# Designing a minibinder for a Photobacterium acyl-CoA synthetase

How can a small helical protein grip a surface that is both oily and charged? This site on an acyl-CoA synthetase from Photobacterium mixes nonpolar strand residues and loop tyrosines with arginines and lysines. Covering nonpolar groups is generally favorable, but stripping water from a charge is costly unless the binder compensates.

The target sequence, possibly one domain of the enzyme: MNKLLITLVMLDISTGANAFTRDMNHESRNIVAGVSDSREGAMRKGQDFATNLKSESPSRLKRTLGIYEYGMKTNTIKVDDSRIKIDEFSTASGQVKYRAVVNVDYSYDKYLSDNR

The starting minibinder, 93 residues long: MIREKIRELIDAGLDDPVAFEEFLETHEELAPFGHRARNAFYAVQQGISLEQIERIAEEAERLAEEEPEFAEEDRLFVEFLRLLRERLEERAQ

Folding the sequences together gives this model.
């Protein structure tokens, strides 16, 4: 099994969520949902992203979360929870902007690796 | 062409990360892989290597072969990653 389930969506997050692999696979990802000129706008983008996750097919969800693990049972992917964090930052020109970061907890089952 | 828009997206973002977000918001044709592109761009800002970018591109190609429902957008994402890697290599010279 490839323990390098590190995908491009691992901004500031480790892959240590594999602590539950003996029962089922639980993982967490931080995903940037967008940037806005206002805190409220960033929150709306985070909320829209989180809402859309709930309606995505498993195949689409796999792509949105950036999950590329071989042997995953795609139809078992489930979003367990999500939480929005708003990061305030300054641009090079001194403007204040807001970044919506959605922490997504998800779970899935997988088949045994073909390599024994 | 979509390829030209992908190049514009990359150039905008490497000069100004806020411009990256604005470009994605104003170009619906990029939406099918836009979240993936955004998160790749932020991973670059966090210091992922050019080798890691290529590894992600290889994994996305494999996914396009195995789950063809989204193969077109997967391949566009692969193209984004490879153009991004090329541009980063050019700027490192």
């Amino acid at each position: 099994m490839n323990k390098l389930l590190i995908t491009l969506v691992m901004l500031d997050i480790s892959t240590g969520a594999n602590a539950f692999t003996r029962d089922m696979n639980h993982e967490s990802r931080n995903i940037v949902a967008g940037v806005s000129d206002s805190r409220e706008g960033a929150m709306r983008k985070g909320q829209d992203f989180a809402t859309n996750l709930k309606s995505e097919s498993p195949s689409r969800l796999k792509r949105t979360l950036g999950i590329y693990e071989y042997g995953m049972k795609t139809n078992t992917i489930k979003v367990d929870d999500s939480r929005i964090k708003i990061d305030e930052f300054s641009t090079a020109s001194g403007q204040v902007k807001y970044r919506a970061v959605v922490n997504v907890d998800y779970s899935y089952d997988k088949y045994l690796s073909d390599n024994r | 062409m979509i390829r030209e828009k992908i190049r514009e997206l990359i150039d905008a973002g490497l000069d100004d990360p806020v411009a990256f977000e604005e470009f994605l918001e104003t170009h619906e044709e990029l939406a099918p892989f836009g979240h993936r592109a955004r998160n790749a761009f932020y991973a670059v800002q966090q210091g992922i290597s050019l080798e890691q970018i290529e590894r992600i591109a290889e994994e996305a190609e494999r996914l396009a072969e195995e789950e063809p429902e989204f193969a077109e957008e997967d391949r566009l994402f692969v193209e984004f990653l490879r153009l991004l890697r090329e541009r980063l290599e050019e700027r490192a010279q």

All structures and changes in binding described here are computed predictions, not laboratory observations. Each step edits the binder, working from the best design so far.

## 1. Y42->V

Binder Y42, in helix 3, rests against target V32 and R99. What happens when its ring gives way to a small, branched valine?

Result: Predicted binding is essentially unchanged, and the starting design stays. The pose shifts, and valine keeps target V32 while losing R99. The nonpolar contact may be the more important of the two.

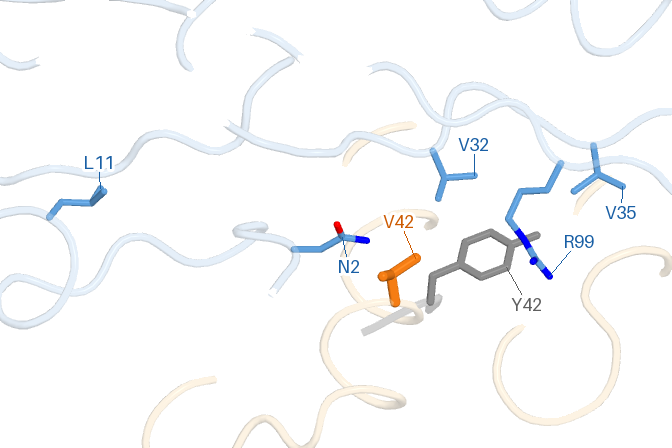
Y42->V near target V32 and R99, with the old side chain gray, the new one orange and target residues blue. These views use one predicted model apiece and draw its polar contacts as dashes; some don't hold up in repeat predictions, and the text doesn't count them.

## 2. D74->W

In helix 5, binder D74 lies against target R63 and forms a salt bridge with it. How does tryptophan compare?

Result: The variant ranks far worse and is dropped. It cannot be placed reliably on the target, so its contacts are unknown. Losing the charge pair while adding bulk is a plausible cause.

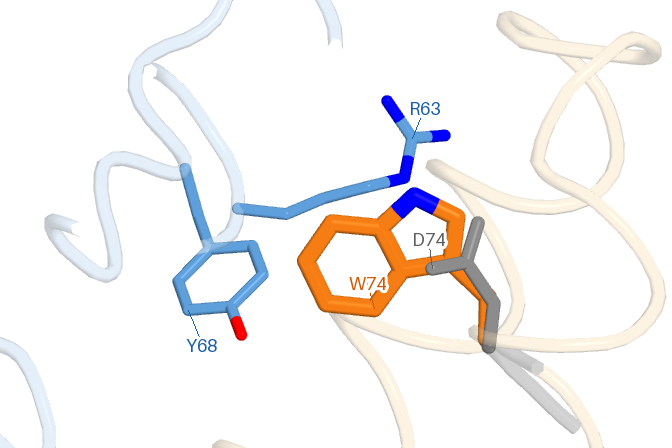
D74->W laid onto the earlier design's pose, with target R63 and Y68.

## 3. E21->T

Binder E21, in helix 2, leans on target V35. What does a shorter, uncharged threonine do here?

Result: Predicted binding is reduced, so E21 stays. Threonine only grazes target V35, and binder E67 loses hydrogen bonds to target S59 and R63. Glutamate's reach, its charge or both may matter.

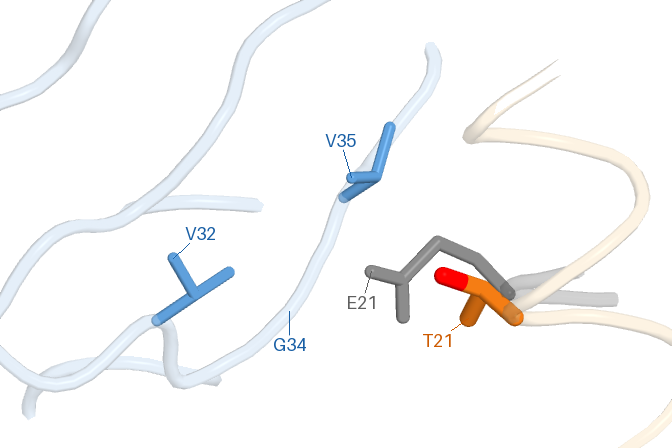
E21->T beside target V32, G34 and V35.

## 4. E21->K + A40->G

Lysine reverses the charge of binder E21, next to target V35, while glycine replaces binder A40, a helix 3 residue with no lasting target contact. How does the pair fare?

Result: It comes out far behind in the prediction and is discarded. The pose shifts, the lysine sits near target K45, and binder E25 loses its salt bridge to that residue. Repulsion and a helix loosened by glycine could both contribute, but this step cannot separate them.

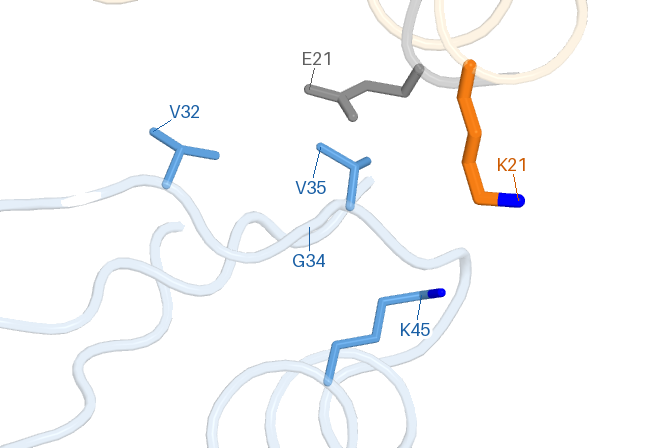
E21->K with target V35 and K45.

## 5. E73->Y

Binder E73, in helix 5, forms a salt bridge with target R60. What follows if tyrosine takes its place?

Result: The edit is expected to hurt and is not kept. Tyrosine finds no steady partner on the target, which suggests that the charge pair is what makes this position useful.

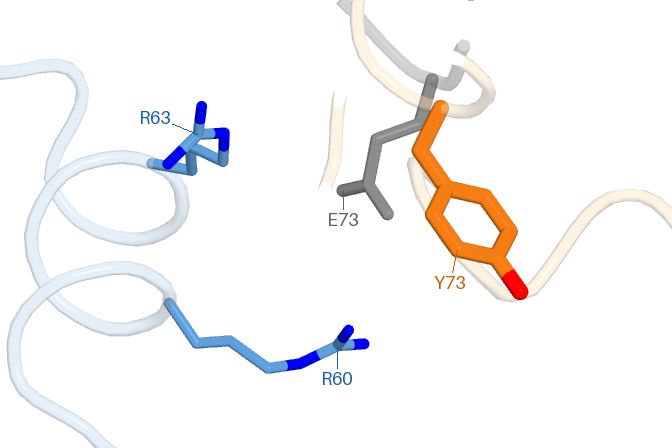
E73->Y near target R60 and R63.

## 6. E21->R

Arginine offers a long, positive side chain where binder E21 meets target V35. Which way does the prediction move?

Result: The design ranks worse, and glutamate remains. Arginine hardly reaches target V35, and the bridge from binder E25 to target K45 disappears, as it does in the lysine variant. This neighborhood seems to prefer an acid.

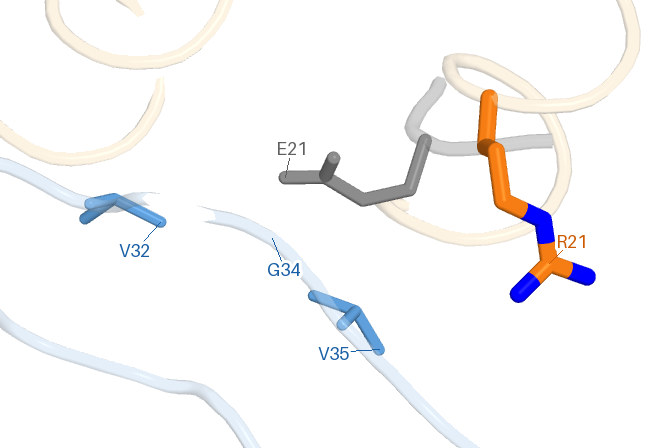
E21->R alongside target V32, G34 and V35.

## 7. R38->W

From helix 3, binder R38 lies along the target strand at V32, A33 and G34. What is the effect of a broad tryptophan ring?

Result: Predicted binding is reduced, and the edit is set aside. In a shifted pose, tryptophan touches only target V32. A flexible chain probably follows this strand more closely than a rigid ring can.

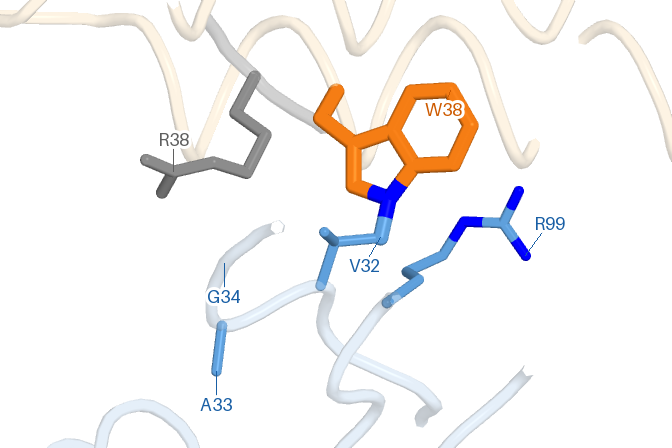
R38->W with target V32, A33 and G34.

## 8. Y42->R

Binder Y42 still contacts target V32 and R99. How does arginine behave in that spot?

Result: It comes out behind in the prediction, so tyrosine stays. Arginine makes only glancing contact with target V32. Since valine holds that contact and is tolerated, the position appears to need nonpolar surface.

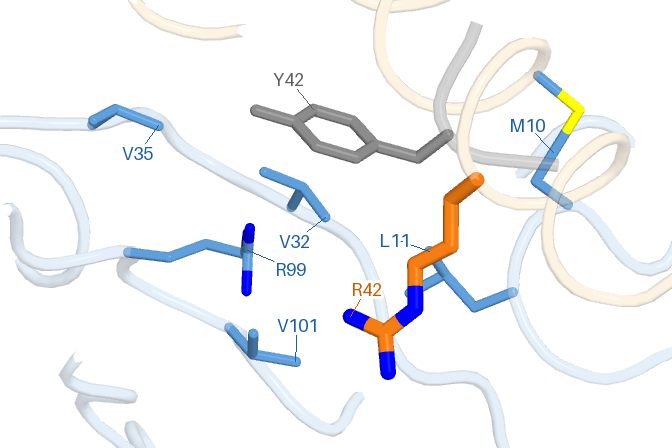
Y42->R near target V32, R99 and V101.

## 9. E59->W

Binder E59, in helix 4, sits against Y68 in a target loop. What happens when this acid becomes tryptophan?

Result: Predicted binding is improved, making this the best design so far. Tryptophan contacts target K62 and I67 as well as Y68. The pose also shifts, bringing binder P17 onto target V35 and giving binder Q45 a hydrogen bond to target R99. The gain may come from covering more of the loop, from the new seating, or from removing the acid.

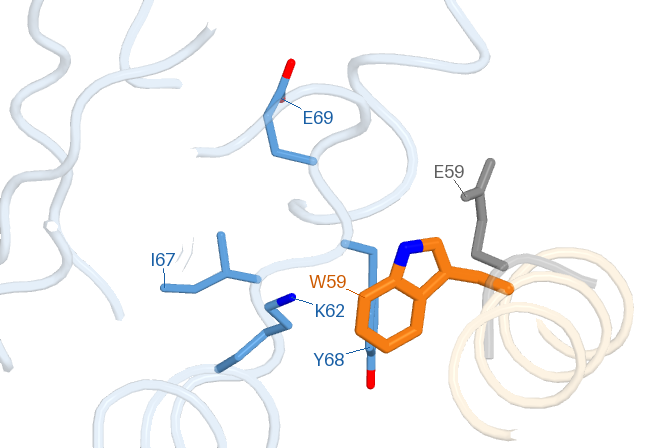
E59->W with target K62, I67 and Y68.

## 10. E67->W

Binder E67, in a loop, forms salt bridges with target K62 and R63. How does tryptophan fare here?

Result: The variant ranks worse and is dropped. The ring lies against target K62 and T74, and a backbone hydrogen bond forms with target R63, but the salt bridges are gone. The new contacts apparently cannot repay that loss.

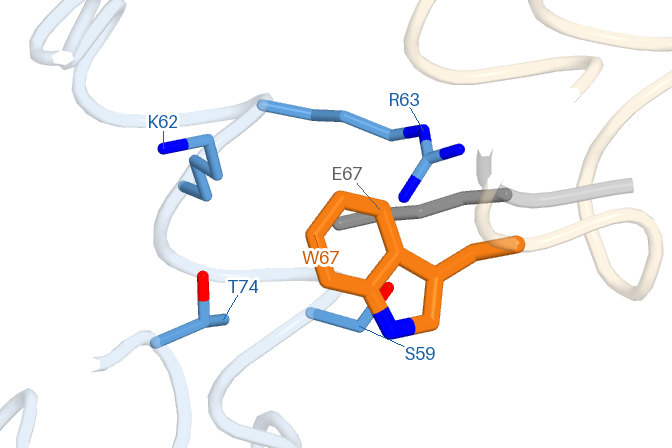
E67->W among target K62, R63 and T74.

## 11. E21->A + E73->D

Binder E21 now only brushes target G34, V35 and K45, while binder E73 pairs with target R60. What comes of shortening both, to alanine and aspartate respectively?

Result: Together the edits are expected to hurt, and neither is kept. Alanine contacts target V35 and aspartate preserves the salt bridge, but binder P17 loses target V35 and F89. Other contacts appear, so the cause is unclear, although the outcome fits a preference for glutamate at binder position 21.

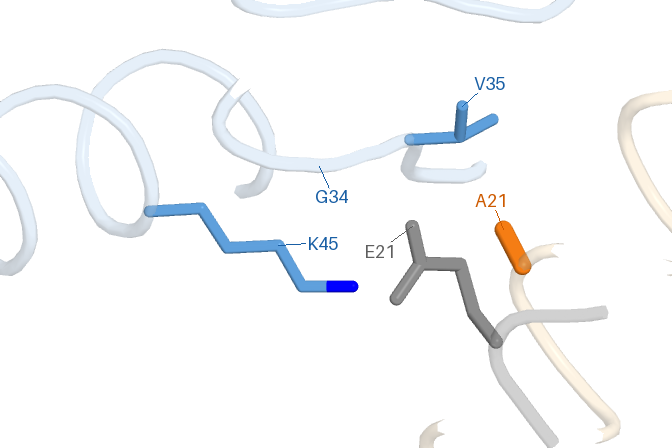
E21->A beside target G34, V35 and K45.

## 12. W59->G + F70->L

Binder W59 covers target K62, I67 and Y68, and binder F70, in a loop, rests on target S59, R60 and R63. What if the first becomes glycine and the second leucine?

Result: Predicted binding is about unchanged, so the best design so far keeps both rings. Leucine reaches the same residues as phenylalanine, while glycine scarcely meets target Y68. As the pose shifts, binder L63 regains that tyrosine, perhaps compensating for the missing tryptophan.

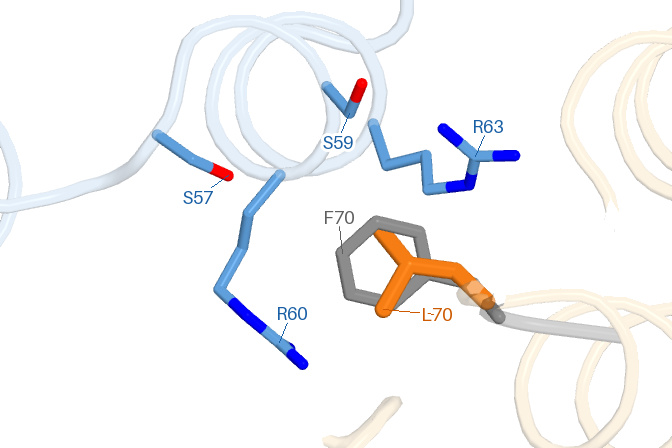
F70->L with target S59, R60 and R63.

## 13. H35->L

Binder H35, in helix 3, touches target F49. How does exchanging its polar ring for leucine affect the design?

Result: The variant comes out ahead in the prediction and becomes the best design so far. Leucine keeps target F49 and adds T64, while binder D74 settles against target R63. A nonpolar side chain probably suits the phenylalanine ring and threonine methyl group, and it costs less to remove from water.

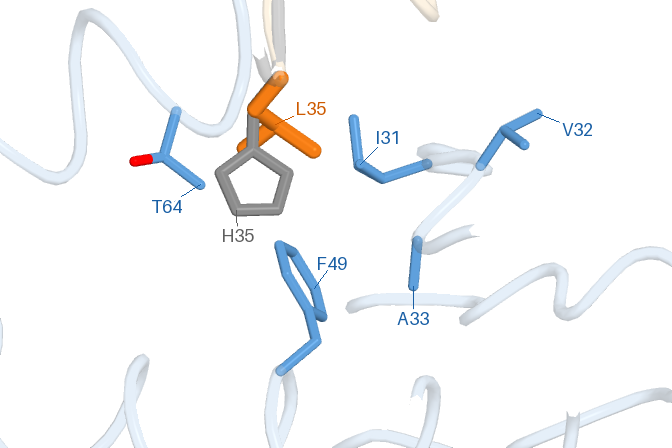
H35->L near target I31, F49 and T64.

## 14. V18->M

In helix 2, binder V18 contacts target K97. What difference does a longer methionine make?

Result: The design ranks about the same, and valine is retained. Methionine reaches target V35 as well as K97. Any benefit may be offset by the cost of holding a flexible side chain still.

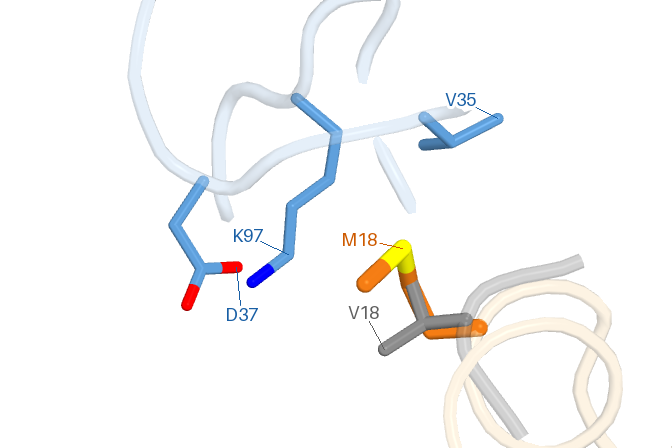
V18->M with target V35 and K97.

## 15. L63->K

Binder L63, in helix 4, lies against target K62 and R63. What happens with lysine in its place?

Result: Predicted binding is roughly unchanged, and the edit is not carried forward. The lysine sits near the like charge of target K62, and binder W59 trades target I67 for Y70. The contacts do not explain why this is tolerated.

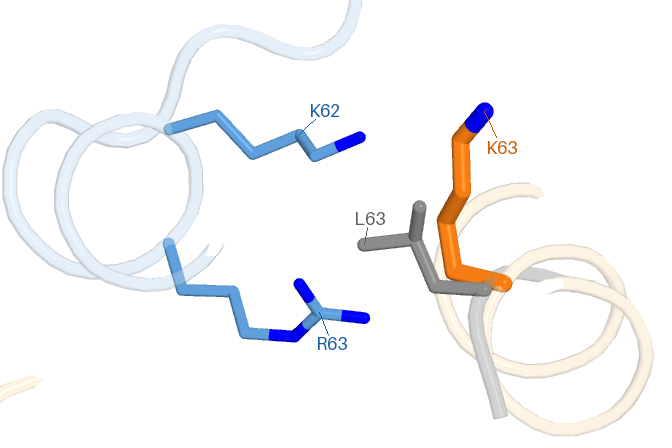
L63->K beside target K62 and R63.

## 16. R36->D

Binder R36, in helix 3, presses against target R63, placing positive charges close together. How does a negative aspartate compare?

Result: Predicted binding is greatly reduced, so arginine stays. Aspartate makes no lasting target contact, and in the shifted pose binder L35 loses target T64 and binder W59 loses target K62. Arginine's long chain may help seat the binder despite its charge, whereas aspartate seems too short to reach a partner.

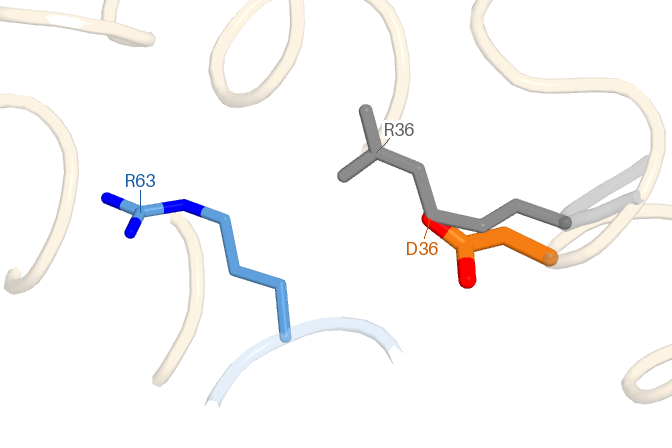
R36->D with target R63.

## 17. Q45->E + W59->G

Binder Q45, in helix 3, now only skims target R99, while binder W59 contacts target K62, I67 and Y68. What follows from glutamate at the first position and glycine at the second?

Result: The pair ranks better, and both edits enter the best design so far. Glutamate forms a salt bridge with target R99. Glycine hardly touches target Y68, but binder A60 and L63 close against that ring. The charge pair and the repacking may both help, though neither edit is tested alone.

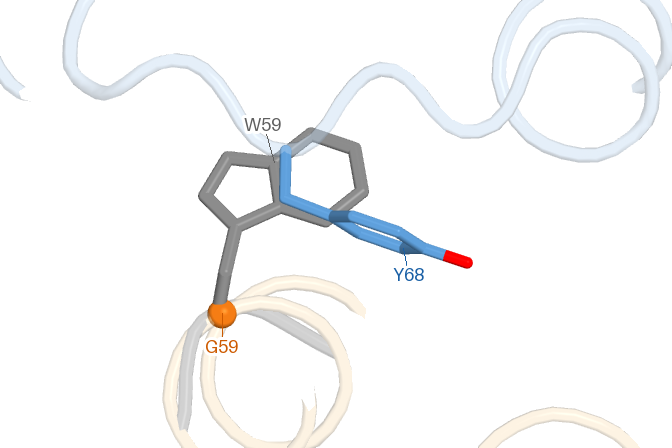
W59->G near target Y68, with the old binder laid onto the new pose.

## 18. N39->R + S49->T

Binder N39, in helix 3, contacts target I31 and V32 and hydrogen bonds to the latter's backbone. Binder S49, in a loop, has no steady target partner. What do arginine and threonine, respectively, do here?

Result: The variant ranks far worse and is discarded. Arginine loses the strand contacts and approaches the like charge of target R29, while threonine stays unengaged. The lost hydrogen bond and added repulsion are likely causes, but the edits' effects are not separated.

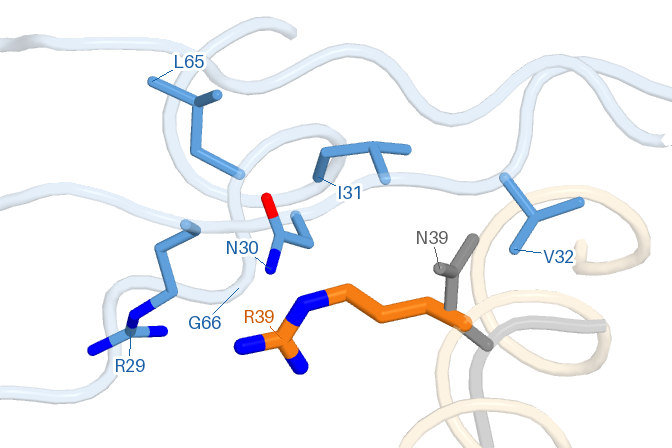
N39->R with target R29, I31 and V32.

## What this target wants from a binder

The best design overall carries H35->L + Q45->E + E59->G, the last reached by way of tryptophan. It ranks far better than the start, and its interface is predicted with confidence.

Its sequence: MIREKIRELIDAGLDDPVAFEEFLETHEELAPFGLRARNAFYAVEQGISLEQIERIAEGAERLAEEEPEFAEEDRLFVEFLRLLRERLEERAQ

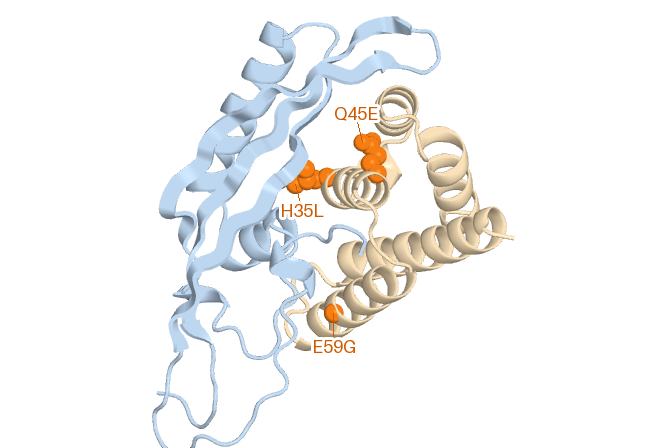
The whole final complex, with the target pale blue, the binder pale orange and side chains that differ from the start as orange spheres.

The predictions favor a helix 3 that fits closely along the target strands. On the binder, that means leucine at 35 against target F49 and T64, flexible R38 along target V32 to G34, and N39 bonded to the backbone of target V32. Binder position 42 takes tyrosine or valine against that same residue, and long R36 is preferred to aspartate even beside target R63.

They also favor acids facing the target's positive charges. Binder E67 pairs with target K62 and R63, binder E73 with target R60, binder D74 with target R63, and binder E45 with target R99. Binder E21, beside target V35, is worth keeping too, since every variant lacking it ranks worse.

Around target Y68, the predictions accept either tryptophan at binder position 59 or, alongside other edits, glycine. In the final design, binder I56, A60, L63 and F77 supply the nonpolar cover for that ring, while binder F70 rests on the nearby target helix.

The predictions argue against trading salt-bridging acids for aromatic rings, putting tryptophan at binder position 38, and placing positive side chains at binder positions 21, 42 and probably 39.